Client: How can a nanobody grip a site where strands and loops mix greasy side chains with polar groups that must give up water? The target is an EfeO-type cupredoxin-like domain-containing protein from Intrasporangiaceae.

Target sequence: MPAPATVDLAVGEQLTLVVTSDHDDELHLHGFDVEDKLKAGVPTTVTVTGKDPGIYEVETHEPPLRLLKIAVR

Starting nanobody: QVQLQESGGGLVQAGGSLRLSCAASGTDLSIHYTGWYRQAPGKERELVAGIDSGGSTNYADSVKGRFTISRDNAKNTVYLQMNSLKPEDTAVYYCAVIIIVRGPIPIVYLYWGQGTQVTVSS

Here is the predicted structure of the unmutated complex.
Amino acid sequence: MPAPATVDLAVGEQLTLVVTSDHDDELHLHGFDVEDKLKAGVPTTVTVTGKDPGIYEVETHEPPLRLLKIAVR
Amino acid sequence: QVQLQESGGGLVQAGGSLRLSCAASGTDLSIHYTGWYRQAPGKERELVAGIDSGGSTNYADSVKGRFTISRDNAKNTVYLQMNSLKPEDTAVYYCAVIIIVRGPIPIVYLYWGQGTQVTVSS
């Protein structure tokens, strides 16, 4: 369950996130069809647009870890 | 520079207890999310317990009632008290901190510790 925070995103608006991990990994934004590689120590920038209202997970895959939630409303 | 140091792992008999520590430098754990994760041989790393900035906690079902996460803000340290240990708790235990810098462009940092081995013998 352990996503630590929620970031709000209005329908029709853009959200830009910058994610940096100290390990190589893969970033996944559920509901936005975004998968990016994370390189250790290198900032990764992702921009998404709010379309459907809902709560969406932002997580890594290697290892699986929930970073935050995006609340589209 | 953010650094996390785990300690407190070791060999323990089933039914025993251990207390793990995750001491941080370069960041204040009291305002971020800190979690304990574990990885058994041949398995994916999984969440064990987490604690948020408000002190709210969550646990994996497999450890609920046996493990307790806590934070000592004065020592900038997060603990995992592990009671009633079972052989299936054997793993390398990692702490991680998720740092979110809020603003028009949120910035997320993820830092991992190096891990501490916990071995529970039957």

Consultant: All structures and binding effects here are computed, not measured. Numbering is sequential along each chain, not an antibody scheme. Initially, the binder's CDR3 makes backbone hydrogen bonds with target V18, T20 and D22, while CDR1 and CDR2 meet the target's N-terminus. Each candidate modifies the running best and is compared with it.

Client: Would I100G/P106I hurt binding?

Consultant: No, likely no real effect, so the start remains the running best. Unlike proline, isoleucine at 106 has a backbone NH, and it adds a hydrogen bond to target T16. Glycine at 100 loses faint contacts with target A5, L67 and L68, so gain and loss may cancel.

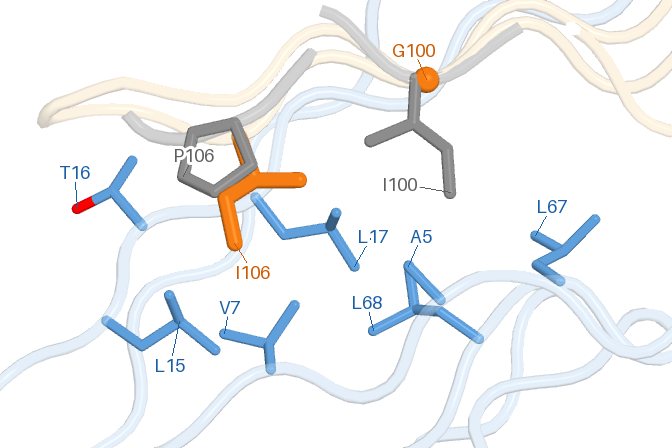
P106I and I100G near target V7, T16 and L67, with old side chains gray, new ones orange and target residues blue. Throughout, dashed lines are the polar contacts of just the one model drawn; the text counts only contacts that most of the models share.

Client: Does binding survive D52Y/I107R intact?

Consultant: Yes, it is predicted to improve, making this the running best. In CDR2, aspartate 52 has no steady partner, whereas tyrosine rests against target P2 and P4. Position 107 touches target V18 either way. Rings suit proline surfaces, so tyrosine is the likelier contributor.

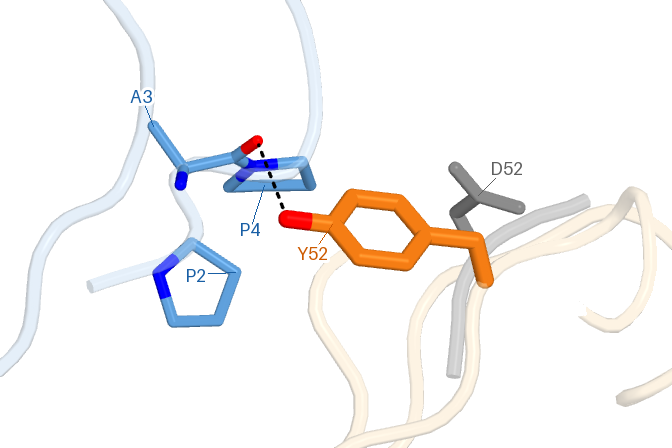
D52Y beside target P2, A3 and P4.

Client: Would H32D/N58G/P106I count as affinity maturation?

Consultant: Yes, predicted affinity rises, and this becomes the running best. Isoleucine 106 keeps proline's contacts with target L15, L17 and V18, reaches V7 and hydrogen-bonds to T16, plausibly extending the strand pairing. Binder positions 32 and 58 make little contact before or after, though their share cannot be separated.

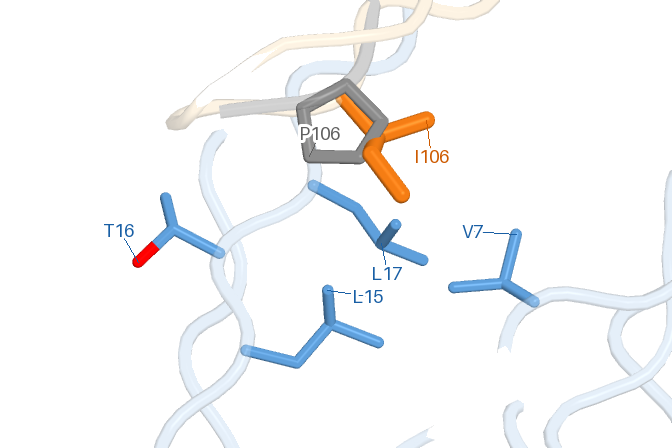
P106I among target V7, L15, T16 and L17.

Client: Does R102E/V108I make a better or a worse binder?

Consultant: Neither; it is modelled as comparable and is not kept. Glutamate 102 cannot donate arginine's hydrogen bond to the target T6 backbone. Isoleucine 108 retains valine's contacts and adds target L68. These may offset each other, or both may matter little.

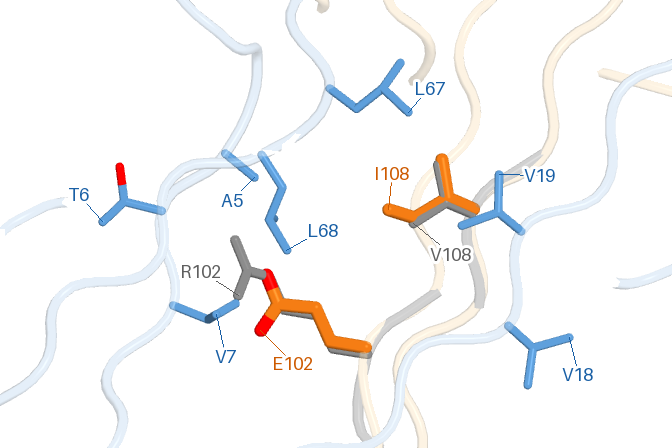
V108I and R102E with target T6, V19, L67 and L68.

Client: Would T57Y/I106R/R107M hurt binding?

Consultant: Yes, it is predicted to hurt, so we drop it. Arginine 106 keeps the backbone bonds but loses target L15, and binder R102 releases target T6. Positions 57 and 107 remain marginal. A charge beside target V7 and L17 is the likeliest liability.

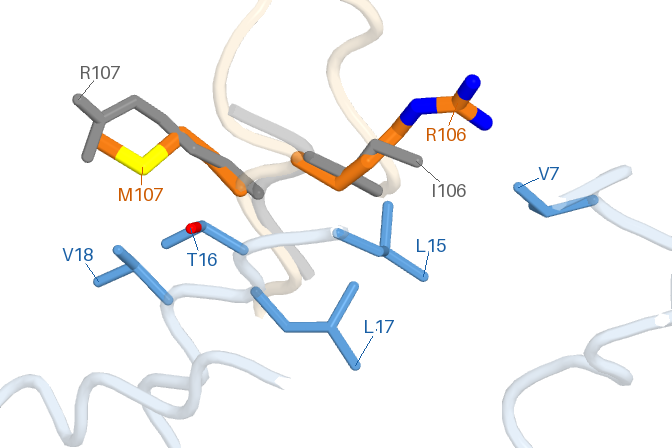
I106R and R107M near target V7, L15, L17 and V18.

Client: Does binding survive Y52D/I106P/Y109P intact?

Consultant: No, it weakens in the model, and the running best stands. Aspartate 52 loses target A3, P4 and tyrosine's hydrogen bond to the P2 backbone. Proline 106 gives up target V7 and the T16 bond, while proline 109 only grazes target T20. Any of these could contribute.

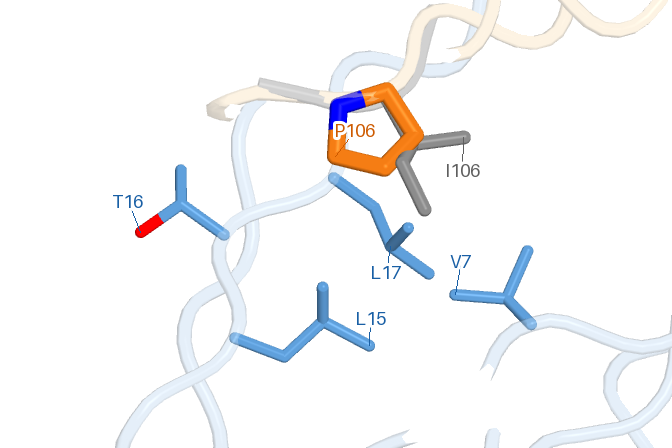
I106P beside target V7, L15, T16 and L17.

Client: Would I98R/I105T mature affinity?

Consultant: No, predicted affinity erodes, so neither stays. In CDR3, arginine 98 gains hydrogen bonds to the backbone of target R66 and L67 but loses isoleucine's contact with L65. Threonine 105 still touches target T16 and V18. The new bonds perhaps cannot repay placing a charge among leucines.

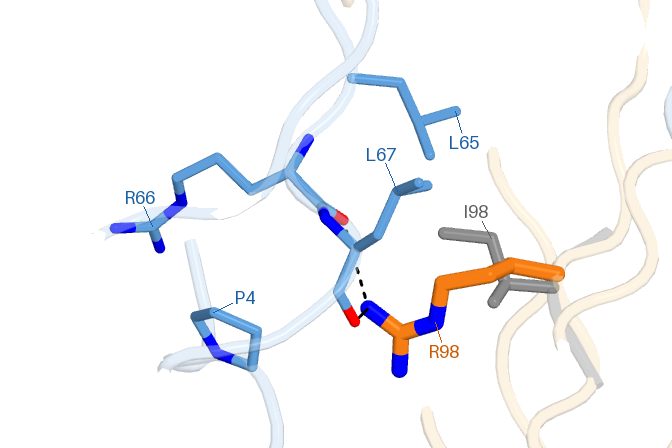
I98R near target P4, L65, R66 and L67.

Client: Is the binder better or worse with Y52F/I106K?

Consultant: Far worse, by prediction, and it is discarded. The pose shifts. Lysine 106 forms a salt bridge with target E13 but leaves L17 and the V18 backbone. Phenylalanine 52, lacking the hydroxyl, trades target P2, A3 and P4 for A5. A salt bridge seems poor compensation for disturbed strand pairing.

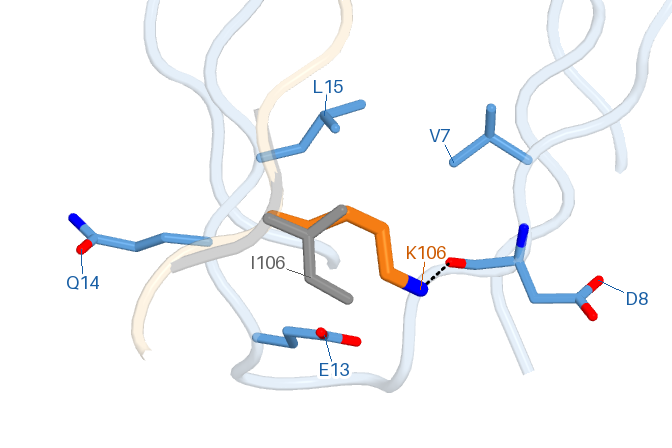
I106K with target V7, D8, E13 and L15, the old binder laid onto the new pose.

Client: Would Y52L/T57M hurt binding?

Consultant: No, it should actually help, the model says, and it becomes the running best. Leucine 52 gives up the hydrogen bond to target P2 and nestles against M1 and P4, both of which binder Y33 now touches too. Methionine 57 only brushes target M1. I infer a snugger nonpolar cluster.

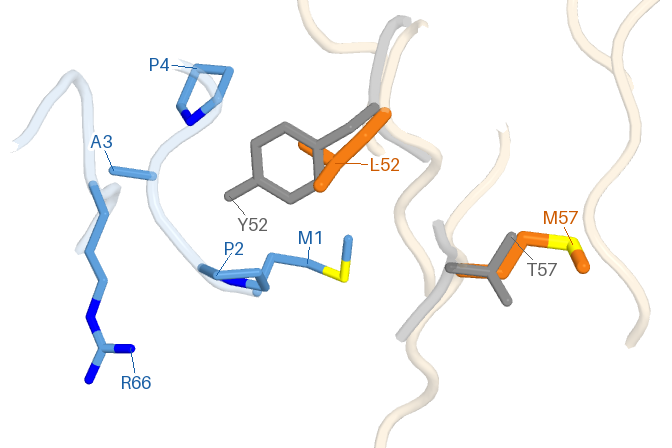
Y52L and T57M near target M1, P2 and P4.

Client: Does binding survive Y33K/I51F/I98V intact?

Consultant: No, it is predicted to weaken greatly, so we leave it. Lysine 33 in CDR1 loses the ring's hold on target M1, P4 and L65, and the shorter valine 98 retains only target L67. Position 51 stays peripheral, but binder L52 loses its contacts. The cluster appears to unravel.

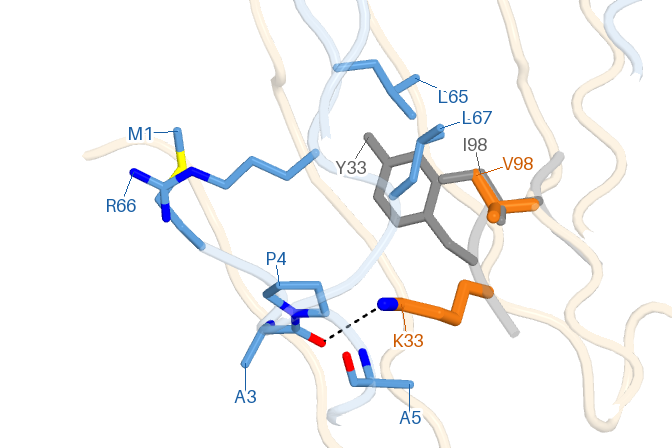
Y33K and I98V with target M1, P4, L65 and L67.

Client: Is Y33F/I98L an affinity-maturing change?

Consultant: No, computed affinity stays about flat, and nothing is carried forward. Phenylalanine 33 keeps target M1 and L65, while leucine 98 keeps target P4 and L67. Each sheds a partner, yet together they cover the same residues, suggesting that nonpolar bulk matters more than the hydroxyl.

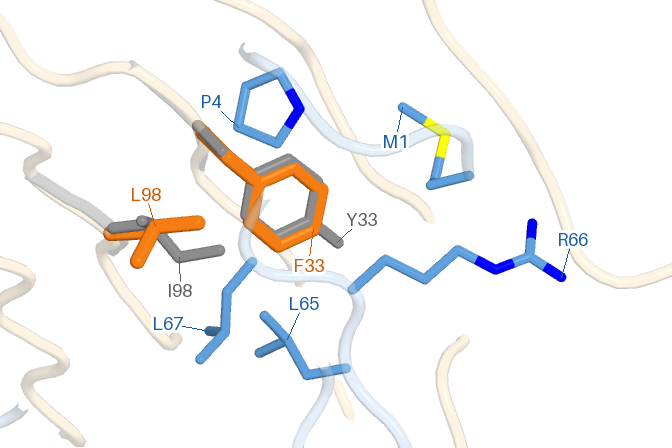
I98L and Y33F against target M1, P4, L65 and L67.

Client: Does G50D/V108N/L110T leave a better or a worse binder?

Consultant: A much worse predicted binder, which we set aside. The pose shifts, and asparagine 108 pairs with target T20 and D22 instead of V18 and T20, abandoning V19 and L67. Threonine 110 swaps target S21 and L65 for hydrogen bonds to D22 and H23. Aspartate 50 finds no partner. Nonpolar side chains probably help hold this strand in register.

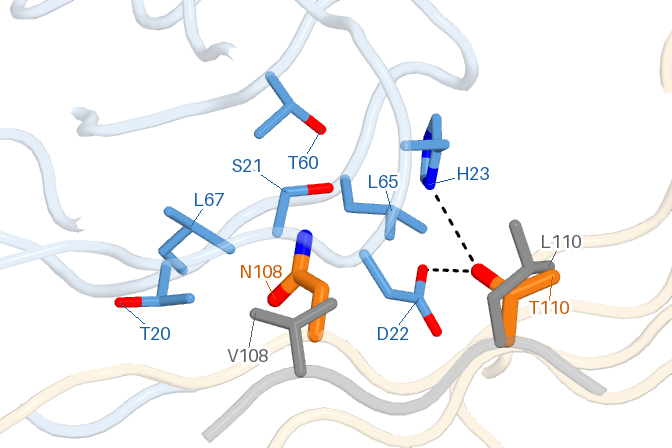
V108N and L110T near target T20, D22, H23 and L67, the old binder laid onto the new pose.

Client: Would I98Y/I100G/Y109L hurt binding?

Consultant: Yes, it is predicted to hurt badly and is not adopted. Tyrosine 98 hydrogen-bonds to the target L67 backbone but loses P4 and L65. Glycine 100 also loses target P4, as do binder Y33 and L52, and leucine 109 scarcely reaches target T20. Uncovering P4 may be the main cost.

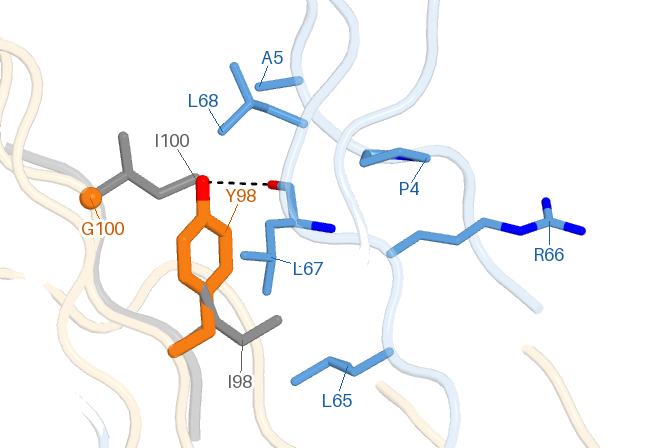
I98Y and I100G near target P4, L65 and L67.

Client: Does binding survive I51W/M57I/Y109V intact?

Consultant: No, modelled binding drops sharply, and the running best holds. Tryptophan 51 presses more firmly on target M1, but binder L52 loses target M1 and P4, possibly through crowding. Isoleucine 57 drops its faint contact, and valine 109 nearly loses target T20.

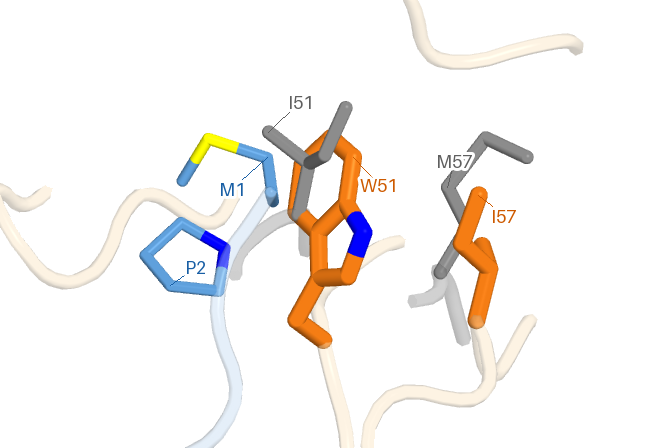
I51W and M57I beside target M1 and P2, the old binder laid onto the new pose.

Client: Would G50L/L110K mature affinity?

Consultant: No, expected affinity erodes severely, so both are dropped. Lysine 110 keeps leucine's contacts and adds a salt bridge to target D25 and a hydrogen bond to T60. Leucine 50 reaches target M1 and P2, while binder Y33 and L52 lose M1. Crowding there, or the cost of stripping water from lysine, could outweigh the gains.

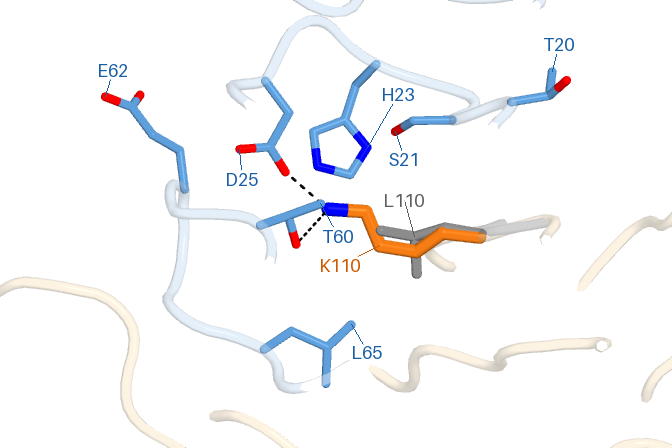
L110K with target S21, D25, T60 and L65.

Client: Better or worse with G58A/Y109P?

Consultant: Worse in the prediction, so it goes no further. Alanine 58 firms up contact with target M1, but proline 109 largely loses target T20, and binder Y111 leaves target D22. Proline lacks a backbone NH and suits strands poorly, making it the likelier cause.

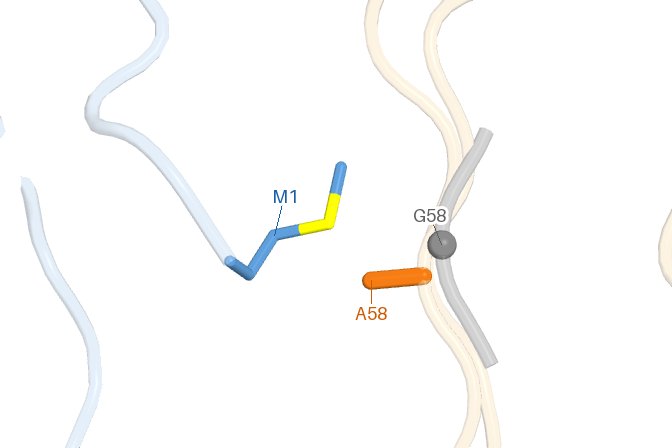
G58A beside target M1.

Client: Would M57I/L110G hurt binding?

Consultant: Yes, it is predicted to hurt, and the running best stays. Glycine 110 preserves the backbone bonds to target T20 and D22 but has no side chain for S21 and L65. Position 57 remains marginal. Backbone pairing alone seems not to replace leucine's packing.

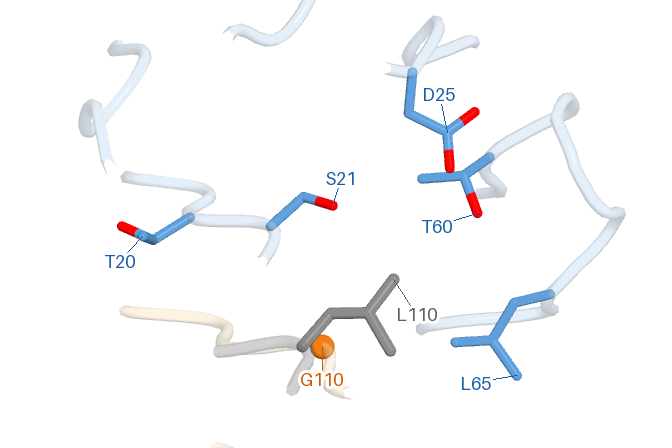
L110G near target T20, S21 and L65.

Client: Does binding survive I105L/I106L intact?

Consultant: Yes, about intact in the model, though it does not displace the running best. Both leucines keep the isoleucines' contacts, and 106 adds target L68. This stretch apparently accepts either branching pattern.

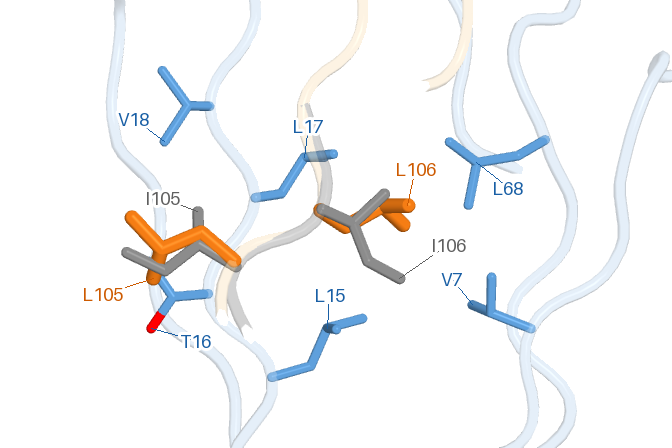
I106L and I105L with target V7, T16, L17, V18 and L68.

Client: Would L52D/I106N mature affinity?

Consultant: No, predicted affinity erodes, and neither is kept. Asparagine 106 adds another hydrogen bond to the target T16 backbone but loses V7 and L15. Aspartate 52 trades target M1 and P4 for P2, and binder Y33 loses its contacts. Both polar groups seem mismatched to these oily surfaces.

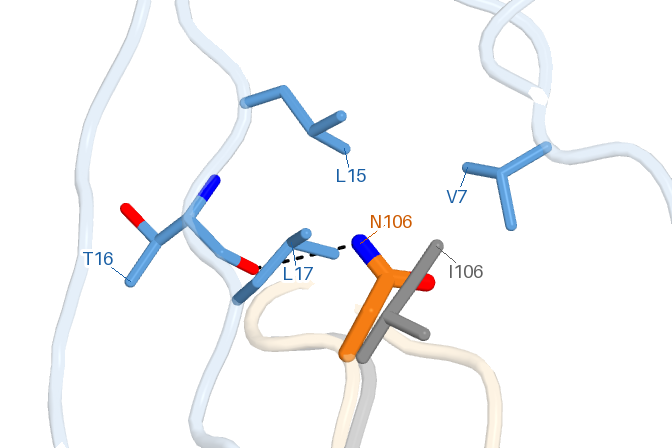
I106N among target V7, L15, T16 and L17.

Client: Which design comes out best?

Consultant: The Y52L/T57M candidate, which carries H32D/D52L/T57M/N58G/P106I/I107R relative to the start. It is predicted to bind far better than the start, with a confidently modelled interface.

Final sequence: QVQLQESGGGLVQAGGSLRLSCAASGTDLSIDYTGWYRQAPGKERELVAGILSGGSMGYADSVKGRFTISRDNAKNTVYLQMNSLKPEDTAVYYCAVIIIVRGPIIRVYLYWGQGTQVTVSS

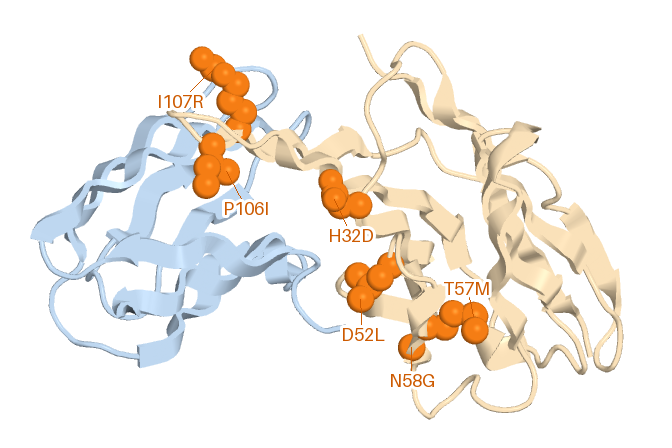
The final complex, with the target pale blue, the binder pale orange and side chains that differ from the start as orange spheres.

Client: What does this target want from a binder?

Consultant: The predictions favor a CDR3 strand paired with target T16, V18, T20 and D22 and backed by nonpolar side chains: isoleucine or leucine at binder 106, valine or isoleucine at 108, and leucine at 110. Tyrosine 109 is worth keeping against target T20, since every candidate replacing it fares worse.

They also favor covering target M1, P4, L65 and L67 with an aromatic ring at binder 33, leucine at 52, and isoleucine or leucine at 98.

They disfavor charged or small polar residues at these packing positions, even when new hydrogen bonds or salt bridges form, along with proline in the paired strand and extra bulk at 50 or 51. Because the substitutions come in groups, each single-position preference remains an inference.